Variants of a designed minibinder against the bacterial ribonuclease P protein component

The binder covers a mostly helical face of the target that is rich in arginine, with a patch of strand residues beside it and a loop at its edge. The target is the protein component of ribonuclease P from Bacteria, the enzyme that trims the leading end of precursor transfer RNAs. Structures and binding outcomes alike are computed here; none has been measured.

Target sequence: MSVTNGPFVTPTASPAPGGARGASGPVHGEGFPKSRRLLQPSEFRQVYDQGLRIPTRHFVAFCWAAPGLEGPKVGFTTPRALGKAVKRNRMRRRLREIIRRQLSRLAPEWRIVWNLRRASLTATPADLAADVERIFERCGASPR

Starting design, a minibinder of 71 residues: DEEKREIDKLFLAFMQLAIDNESEEVDRKQEEYLPRYRAARRAGGSKKTIIIIIIIIYLSLKEFIEEEEQQ

Modelled complex:
């Protein structure tokens, strides 16, 4: 007797590159895979529902220590009134780069939604990093 | 399910409106309205009640933003 059980998986073509919402990132320890991102509307809603609201000059962060240990996870929103999508993508990318390099400092229960403000477009990387550090400190992040 | 997705969409639209129209008054309105929304969610309010709260908050914020734009 024999049992035939052989599904196969065909590799899919890479999706077109999106804005900063995608799963793009280097493969070495500083990547930004889907496992580190809040993707679903319900995930954002939970963070807004449960998280501590911490406003800064460049963004408002909502920080939630969730029961699960699959994190840390982050999500970003940008103002739609900025005009061109290129500006929104650049805004998101600048903050994402600072955060992805430091995600290992956060315990895995953390979920943070970052609502970007217009001031972040003209901020220096050092100014952005200072505000990010304020949020990480509130979340009990390990030192740099 | 579908009802939770609709409520989530409405709430996220409210958050996006606040993001789009940042100001100290918008920040104050978020701080005033979020506890009301959170309390309604925790009390297990019906979908209808939660949607009405979100709509009231959304319209209040939008009305304020439109008043500022006409100054």
């Amino acid at each position: 007797m024999s049992v035939t059980n052989g599904p196969f998986v065909t590799p899919t073509a890479s999706p077109a590159p999106g804005g900063a919402r995608g799963a793009s990132g280097p493969v070495h320890g500083e990547g930004f895979p889907k496992s580190r991102r809040l993707l679903q509307p319900s995930e954002f809603r939970q963070v807004y529902d449960q998280g501590l609201r911490i406003p800064t000059r460049h963004f408002v962060a909502f920080c939630w220590a969730a029961p699960g240990l699959e994190g840390p996870k982050v999500g970003f929103t940008t103002p739609r009134a900025l005009g061109k999508a290129v500006k929104r993508n650049r805004m998101r990318r600048r903050l994402r780069e600072i955060i992805r390099r430091q995600l290992s400092r956060l315990a895995p229960e953390w979920r943070i939604v970052w609502n970007l403000r217009r001031a972040s477009l003209t901020a220096t990387p050092a100014d952005l990093a200072a505000d990010v550090e304020r949020i990480f400190e509130r979340c009990g992040a390990s030192p740099r | 399910d579908e009802e939770k997705r609709e409520i989530d969409k409405l709430f996220l639209a409210f958050m996006q409106l606040a993001i789009d129209n940042e100001s100290e008054e918008v920040d104050r309105k978020q701080e005033e309205y979020l506890p009301r929304y959170r309390a309604a969610r925790r009390a297990g309010g019906s979908k209808k009640t939660i949607i009405i709260i979100i709509i009231i908050i959304y319209l209040s914020l939008k009305e304020f933003i439109e008043e500022e734009e006409q100054q």

In the starting model, helix 1 of the binder supplies most of the contacts. Its L12 sits against P41, F44 and Y48 of the target, F11 against R45 and Y48, and M15 against Y48 and F62. Further along, I19 meets T77, P79 and N115. Acidic binder residues face the target's arginines: D8 pairs with R45, E22 with R118, D27 with R53 and R117, and E31 with R53. From helix 2, L34 touches F62 and R38 hydrogen-bonds to the target backbone around D49. This design is the first baseline, and each variant is compared with the best design up to that point.

The first variant carries D20→V, near the end of helix 1. It is predicted to weaken binding. In the baseline, the D20 side chain hydrogen-bonds to the backbone of target R80 and lies against that residue, while D20's own backbone bonds to R118. Valine cannot make the side-chain hydrogen bond, and it removes a negative charge from a basic area, which probably accounts for the loss. The variant's pose is too uncertain to show what replaces these contacts. The baseline stays as it was.

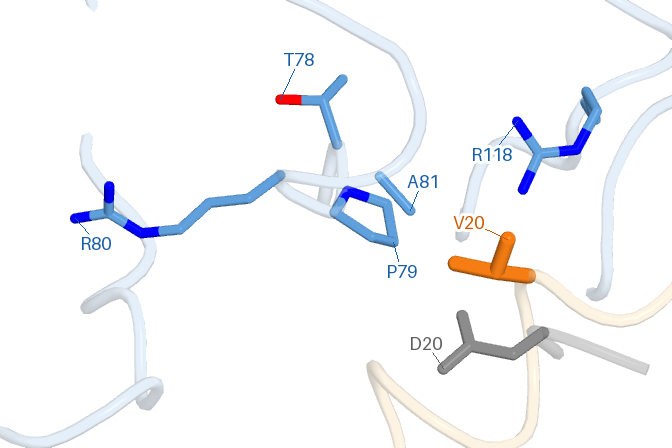
Close-up of D20→V near target residues T78, P79, R80, A81 and R118, with the old side chain gray, the new one orange and the target's residues blue. Throughout, dashed lines are the polar contacts of just the one model drawn; only those that persist from model to model count as bonds in the text.

The next variant combines Q16→M/I19→W/D27→T/E31→S, covering helix 1 and the facing part of helix 2. The model rates it a much poorer predicted binder. The baseline's Q16 hydrogen-bonds to the backbone of T78, I19 packs against T77, P79 and N115, and D27 and E31 both form salt bridges with R53. Losing two acids opposite an arginine is a likely contributor, but the edits came together and the modelled pose is unreliable, so no single one can be blamed. None is carried forward.

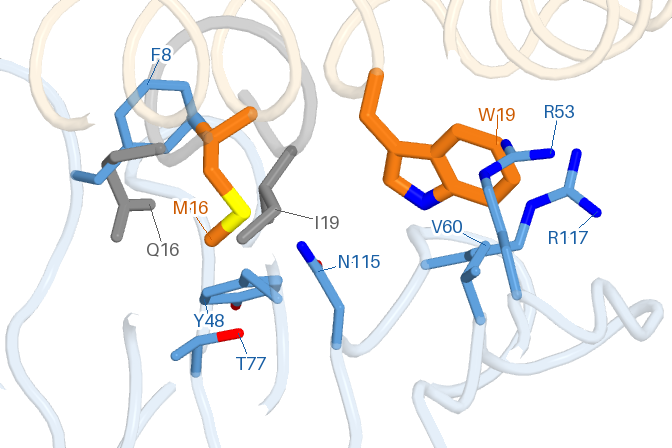
Close-up of I19→W and Q16→M, with target residues F8, Y48, R53, V60, T77, N115 and R117.

L12→Y changes a residue in the middle of helix 1. It is predicted to be severely damaging. L12 fills a greasy spot formed by target residues P41, F44 and Y48. Tyrosine is larger and brings a polar hydroxyl, so it may simply not fit where leucine does, though without a trustworthy pose this remains a guess. L12 is kept.

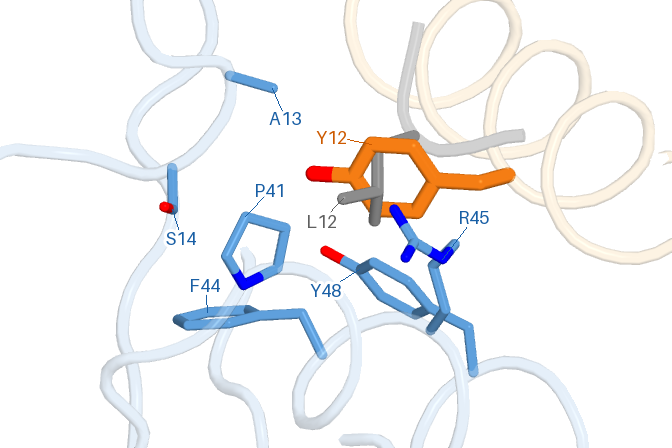
Close-up of L12→Y, with target residues A13, S14, P41, F44, R45 and Y48.

I19→V trims one carbon from a side chain on helix 1. The variant is more likely to bind, by the model. V19 still packs against T77, P79 and N115 of the target and now also reaches T78, while the neighboring L12 gains contact with R45. The smaller side chain may let the helix settle more comfortably here. V19 becomes part of the baseline.

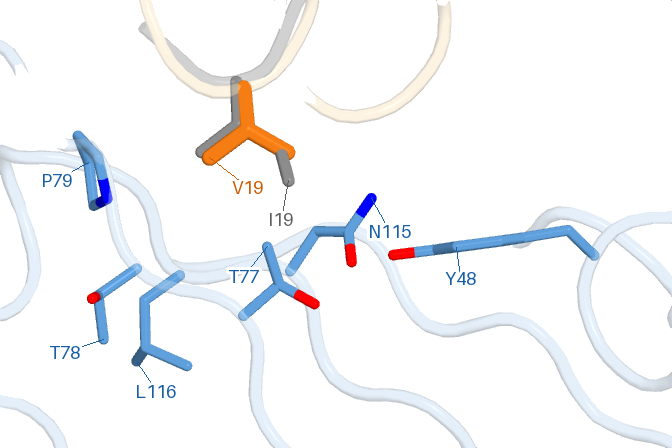
Close-up of I19→V, with target residues Y48, T77, T78, P79, N115 and L116.

K4→E reverses a charge near the start of helix 1. Predicted affinity rises by a large margin. K4 has no steady contact with the target, whereas E4 forms a salt bridge with R45, joining D8, which already pairs with that arginine. Replacing a positive charge near a positive target residue with a negative one is the likely reason. Elsewhere, D8 gains contact with S42 and Y37 with D49, while L12 loses its contact with R45. E4 is carried forward.

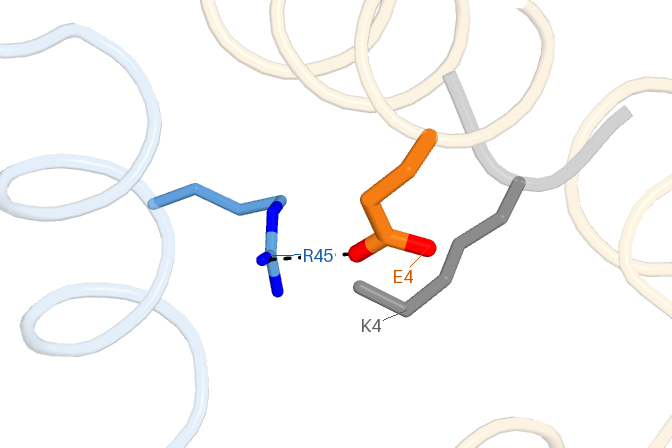
Close-up of K4→E, with target residue R45.

The following variant joins F11→Y/Q16→H/V19→L/S60→E, with the first three on helix 1 and the last on helix 3. Together the edits are predicted to strengthen binding. Y11 keeps F11's contacts with R45 and Y48 and adds hydrogen bonds to D49, both to its side chain and to its backbone. H16 gives up Q16's bond to the backbone of T78 and its contact with R80, and instead hydrogen-bonds to and packs on Y48. L19 leaves T77 and P79 for Y48, V60 and F62, keeping N115. Residue 60 has no steady target contact before or after. There are costs too: D20 no longer reaches R80, though it now touches P79, and D27 loses its salt bridge with R117. Added polar and greasy contacts around Y48 and D49 plausibly explain the gain, but the credit cannot be divided among the edits. All four join the baseline.

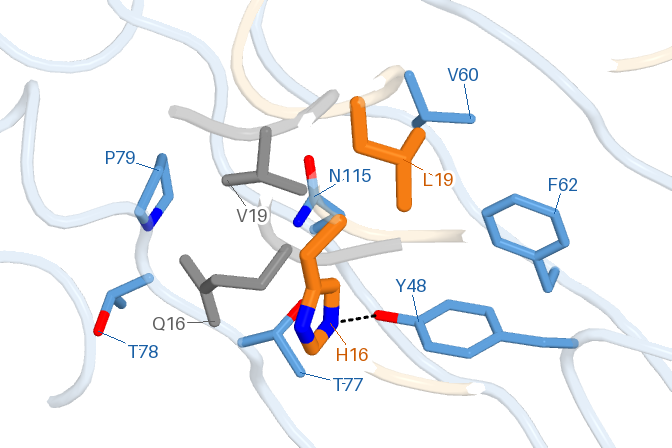
Close-up of V19→L and Q16→H, with target residues Y48, V60, F62, T77, T78, P79 and N115.

I52→R places a charged residue on helix 3. The edit is predicted to be tolerated, with binding essentially unchanged. Neither I52 nor R52 has a steady contact with the target, which fits a position that plays no direct part in the interface. The baseline keeps I52.

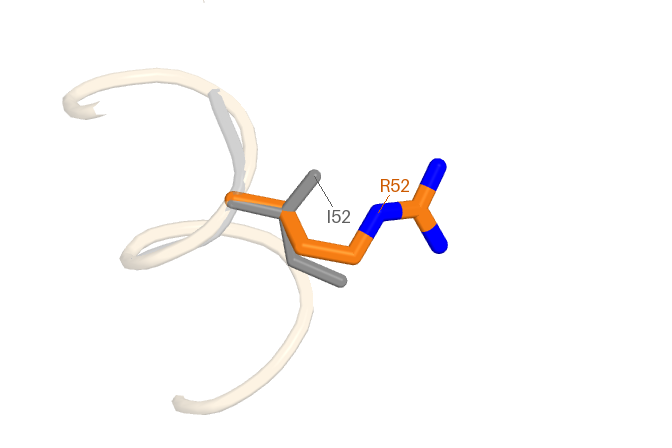
Close-up of I52→R, with the old binder laid onto the new pose and no target residue close enough to be drawn.

M15→L swaps one greasy side chain on helix 1 for another. Predicted affinity falls sharply. M15 touches both Y48 and F62 of the target, but L15 keeps only Y48. The pose also shifts, and Y11 and R38 lose their hydrogen bonds to the backbone of D49. Leucine's shorter reach may be what gives up F62. M15 remains in the baseline.

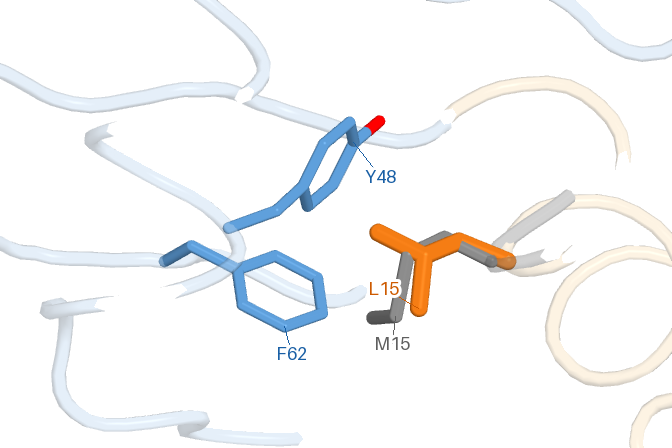
Close-up of M15→L, with target residues Y48 and F62.

L12→S puts a small polar residue at the center of the helix 1 contact. The variant is far less likely to bind, by the model. In the current baseline, L12 packs against P41, F44, R45 and Y48. Serine is too small and too polar to fill that greasy space, a probable cause even though the variant's own pose is not dependable. L12 stays.

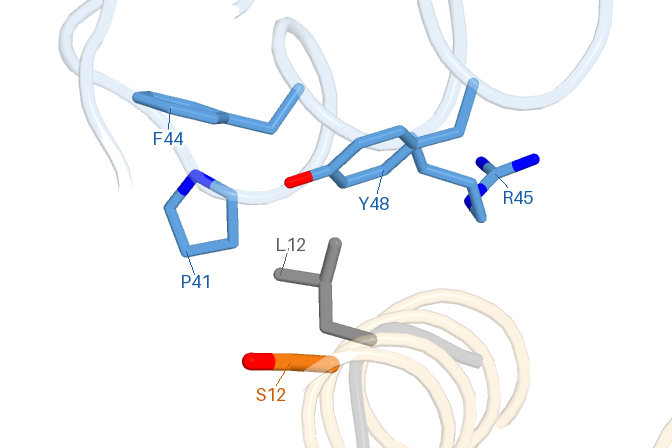
Close-up of L12→S, with target residues P41, F44, R45 and Y48.

The next variant combines E4→K/Y11→F/L19→F/E22→Y. It is predicted to be strongly damaging. In the baseline, E4 pairs with R45, Y11 hydrogen-bonds to D49, L19 packs against Y48, V60, F62 and N115, and E22 pairs with R118. The set removes two negative charges that face target arginines, which probably hurts, but the pose is poorly defined and the edits' effects cannot be separated. The baseline is unchanged.

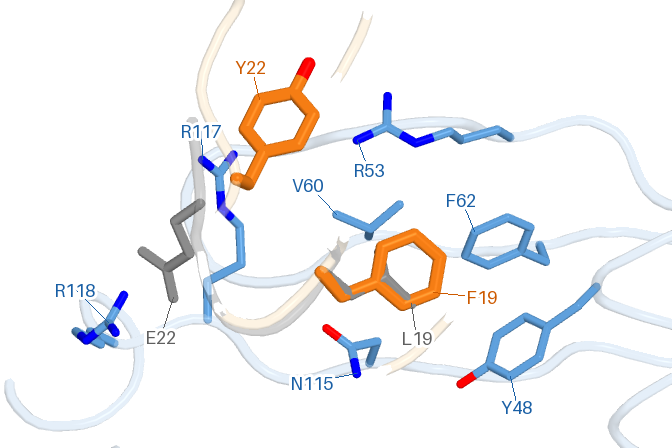
Close-up of L19→F and E22→Y, with the variant laid onto the earlier design's pose and target residues Y48, R53, V60, F62, N115, R117 and R118.

E22→Y, in the loop after helix 1, is now tested alone. The variant is a much poorer predicted binder. E22 packs on R117 and R118, forms a salt bridge with R118 and hydrogen-bonds to its backbone. Y22 turns to P55, V60 and R117 instead, and the pose shifts. H16 gains contact with F8 and E31 a salt bridge with R53, but Y11's hydrogen bond to the D49 side chain and D20's backbone bond to R118 are lost. Tyrosine is neutral at this pH range, so it cannot replace the charge pairing with R118. E22 is retained.

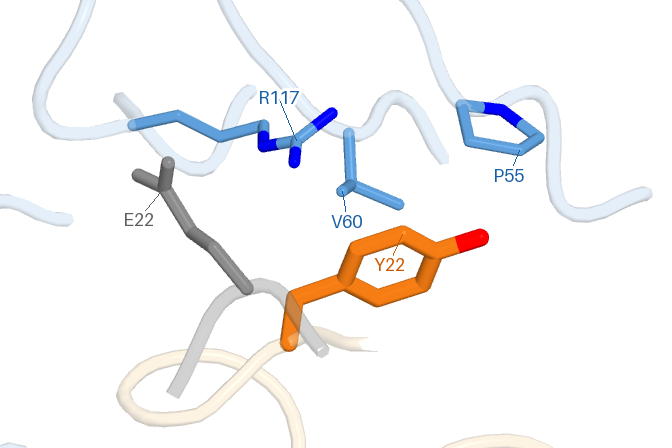
Close-up of E22→Y, with the old binder laid onto the new pose and target residues P55, V60 and R117.

E22→Q keeps nearly the same size and shape but removes the charge. Binding is again predicted to weaken greatly. Q22 still packs on R117 and R118 and hydrogen-bonds to the backbone of L116 and R118, yet the salt bridge is gone. The same contacts from Y11 and D20 disappear as with tyrosine. Because so much else at position 22 is preserved, the missing negative charge is the most likely reason. The baseline keeps E22.

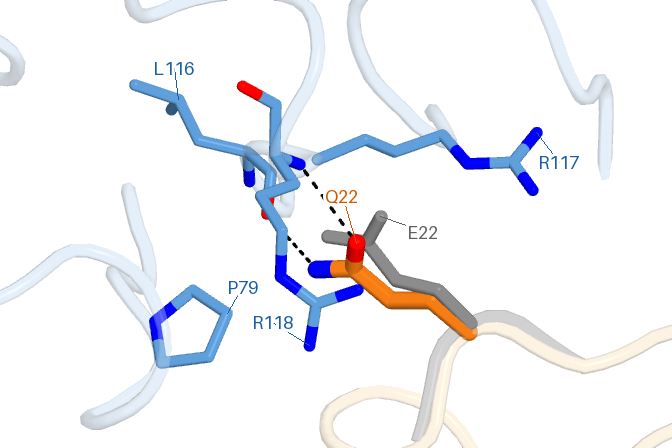
Close-up of E22→Q, with the old binder laid onto the new pose and target residues P79, L116, R117 and R118.

H16→N shortens a polar side chain on helix 1. The edit is predicted to be damaging. H16 hydrogen-bonds to Y48 and packs against it, while N16 makes only faint contact with Y48 and with P7, F8 and V9. Asparagine is smaller and lacks the aromatic ring, which may leave Y48 poorly covered. H16 stays.

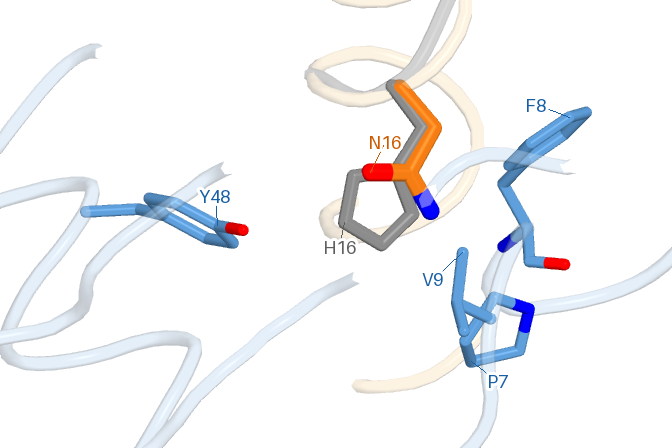
Close-up of H16→N, with the old binder laid onto the new pose and target residues P7, F8, V9 and Y48.

The variant E4→L/L19→W/E22→P/D27→I changes helix 1, the loop and helix 2 at once. Predicted affinity falls by a wide margin. L4 and I27 have no steady target contact, where E4 pairs with R45 and D27 with R53, and P22 only grazes R53. W19 does find new partners, packing on P79, A81, L82, L116, R117 and R118 and hydrogen-bonding to N115 and the backbone of L116. The pose shifts, however, and M15 loses F62. Three acids vanish opposite arginines, which likely outweighs what tryptophan gains, though the individual effects remain mixed. None of the edits is kept.

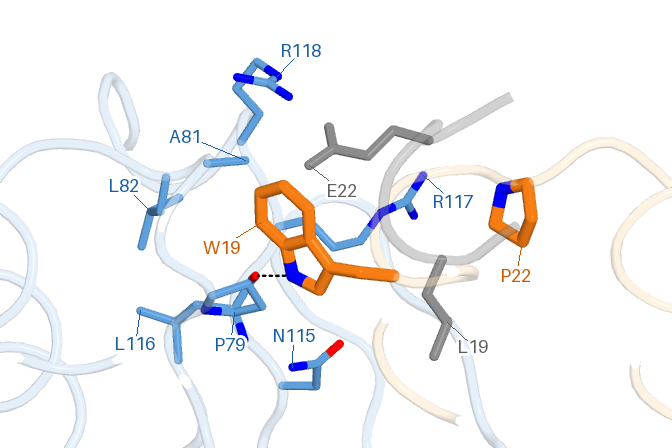
Close-up of L19→W and E22→P, with target residues P79, A81, L82, N115, L116, R117 and R118.

R41→A removes a positive charge from helix 2. The edit is predicted to be neutral. R41 lies close to R45, a target residue of the same charge, and A41 makes no steady contact. I7 gains contact with R45 and Y37 a hydrogen bond to it, without a predicted benefit. The repulsion from R41 is probably too weak to matter much. The baseline keeps R41.

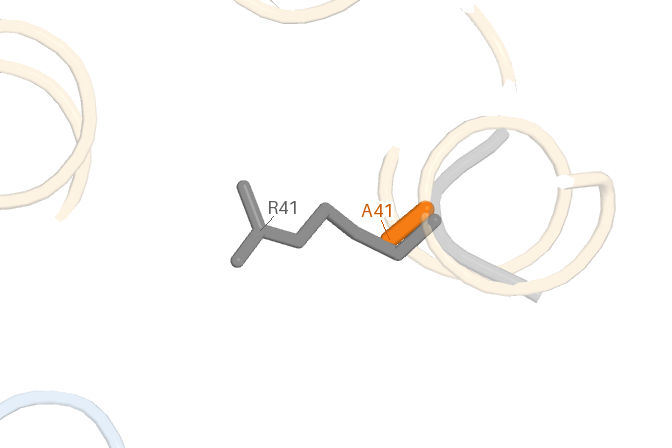
Close-up of R41→A, with the old binder laid onto the new pose and no target residue close enough to be drawn.

E22→P returns to the loop with a rigid, uncharged residue. It is predicted to be highly damaging. P22 only brushes R117, and everything E22 does with R118 is lost, along with Y11's bond to the D49 side chain and D20's backbone bond to R118. Proline can offer neither charge nor a side-chain hydrogen bond, which probably explains the drop. E22 stays in place.

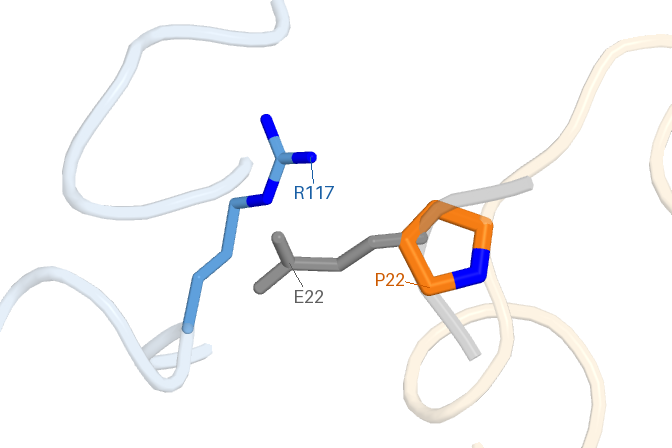
Close-up of E22→P, with the old binder laid onto the new pose and target residue R117.

Y37→H alters a residue on helix 2 at the margin of the interface. The variant is much less likely to bind, by the model. Y37 makes only light contact with R45 and D49, whereas H37 hydrogen-bonds to D49 and R41 gains a salt bridge with the same residue. Y11 loses its hydrogen bond to the D49 backbone, but that seems a small price for so large a predicted drop, and the contacts do not really explain it. Y37 is kept.

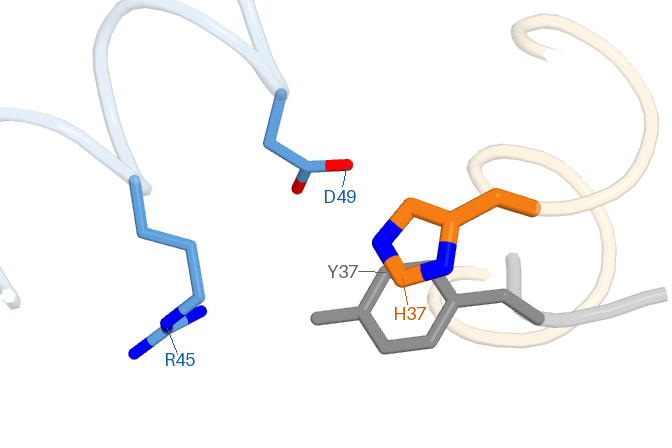
Close-up of Y37→H, with target residues R45 and D49.

The overall best is therefore the baseline set by F11→Y/Q16→H/V19→L/S60→E, on top of K4→E. Relative to the starting design it carries K4→E/F11→Y/Q16→H/I19→L/S60→E, and it is a far better predicted binder.

Best design: DEEEREIDKLYLAFMHLALDNESEEVDRKQEEYLPRYRAARRAGGSKKTIIIIIIIIYLELKEFIEEEEQQ

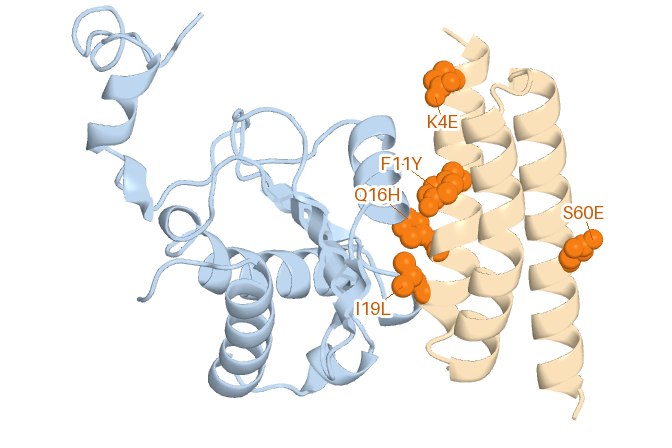
The whole final complex, with the target pale blue, the binder pale orange and the side chains that differ from the start shown as orange spheres.

Taken together, the predictions favor a binder that meets this target's arginines with acids and fills the space around Y48 with well-fitted greasy side chains. Glutamate at position 4 suits R45, and glutamate at 22 suits R118; at 22, tyrosine, glutamine and proline each fail alone, so both charge and placement seem to matter. An acid at 27 facing R53 also looks useful, though it was replaced only alongside other edits. Aspartate is favored over valine at 20. Leucine at 12 and methionine at 15 should stay, since even modest changes there are costly in the model. Position 19 accepts medium-sized aliphatic residues, while tryptophan and phenylalanine appear only in failing combinations. Histidine at 16 is preferred to asparagine for covering Y48, and tyrosine at 11 offers hydrogen bonds to D49, although its separate value is untested. Tyrosine at 37 is best left alone, for reasons the contacts leave open. Positions 41 and 52 tolerate the single changes tried. What to avoid is losing negative charge opposite the arginines, or putting a small polar residue or a bulkier tyrosine where L12 sits.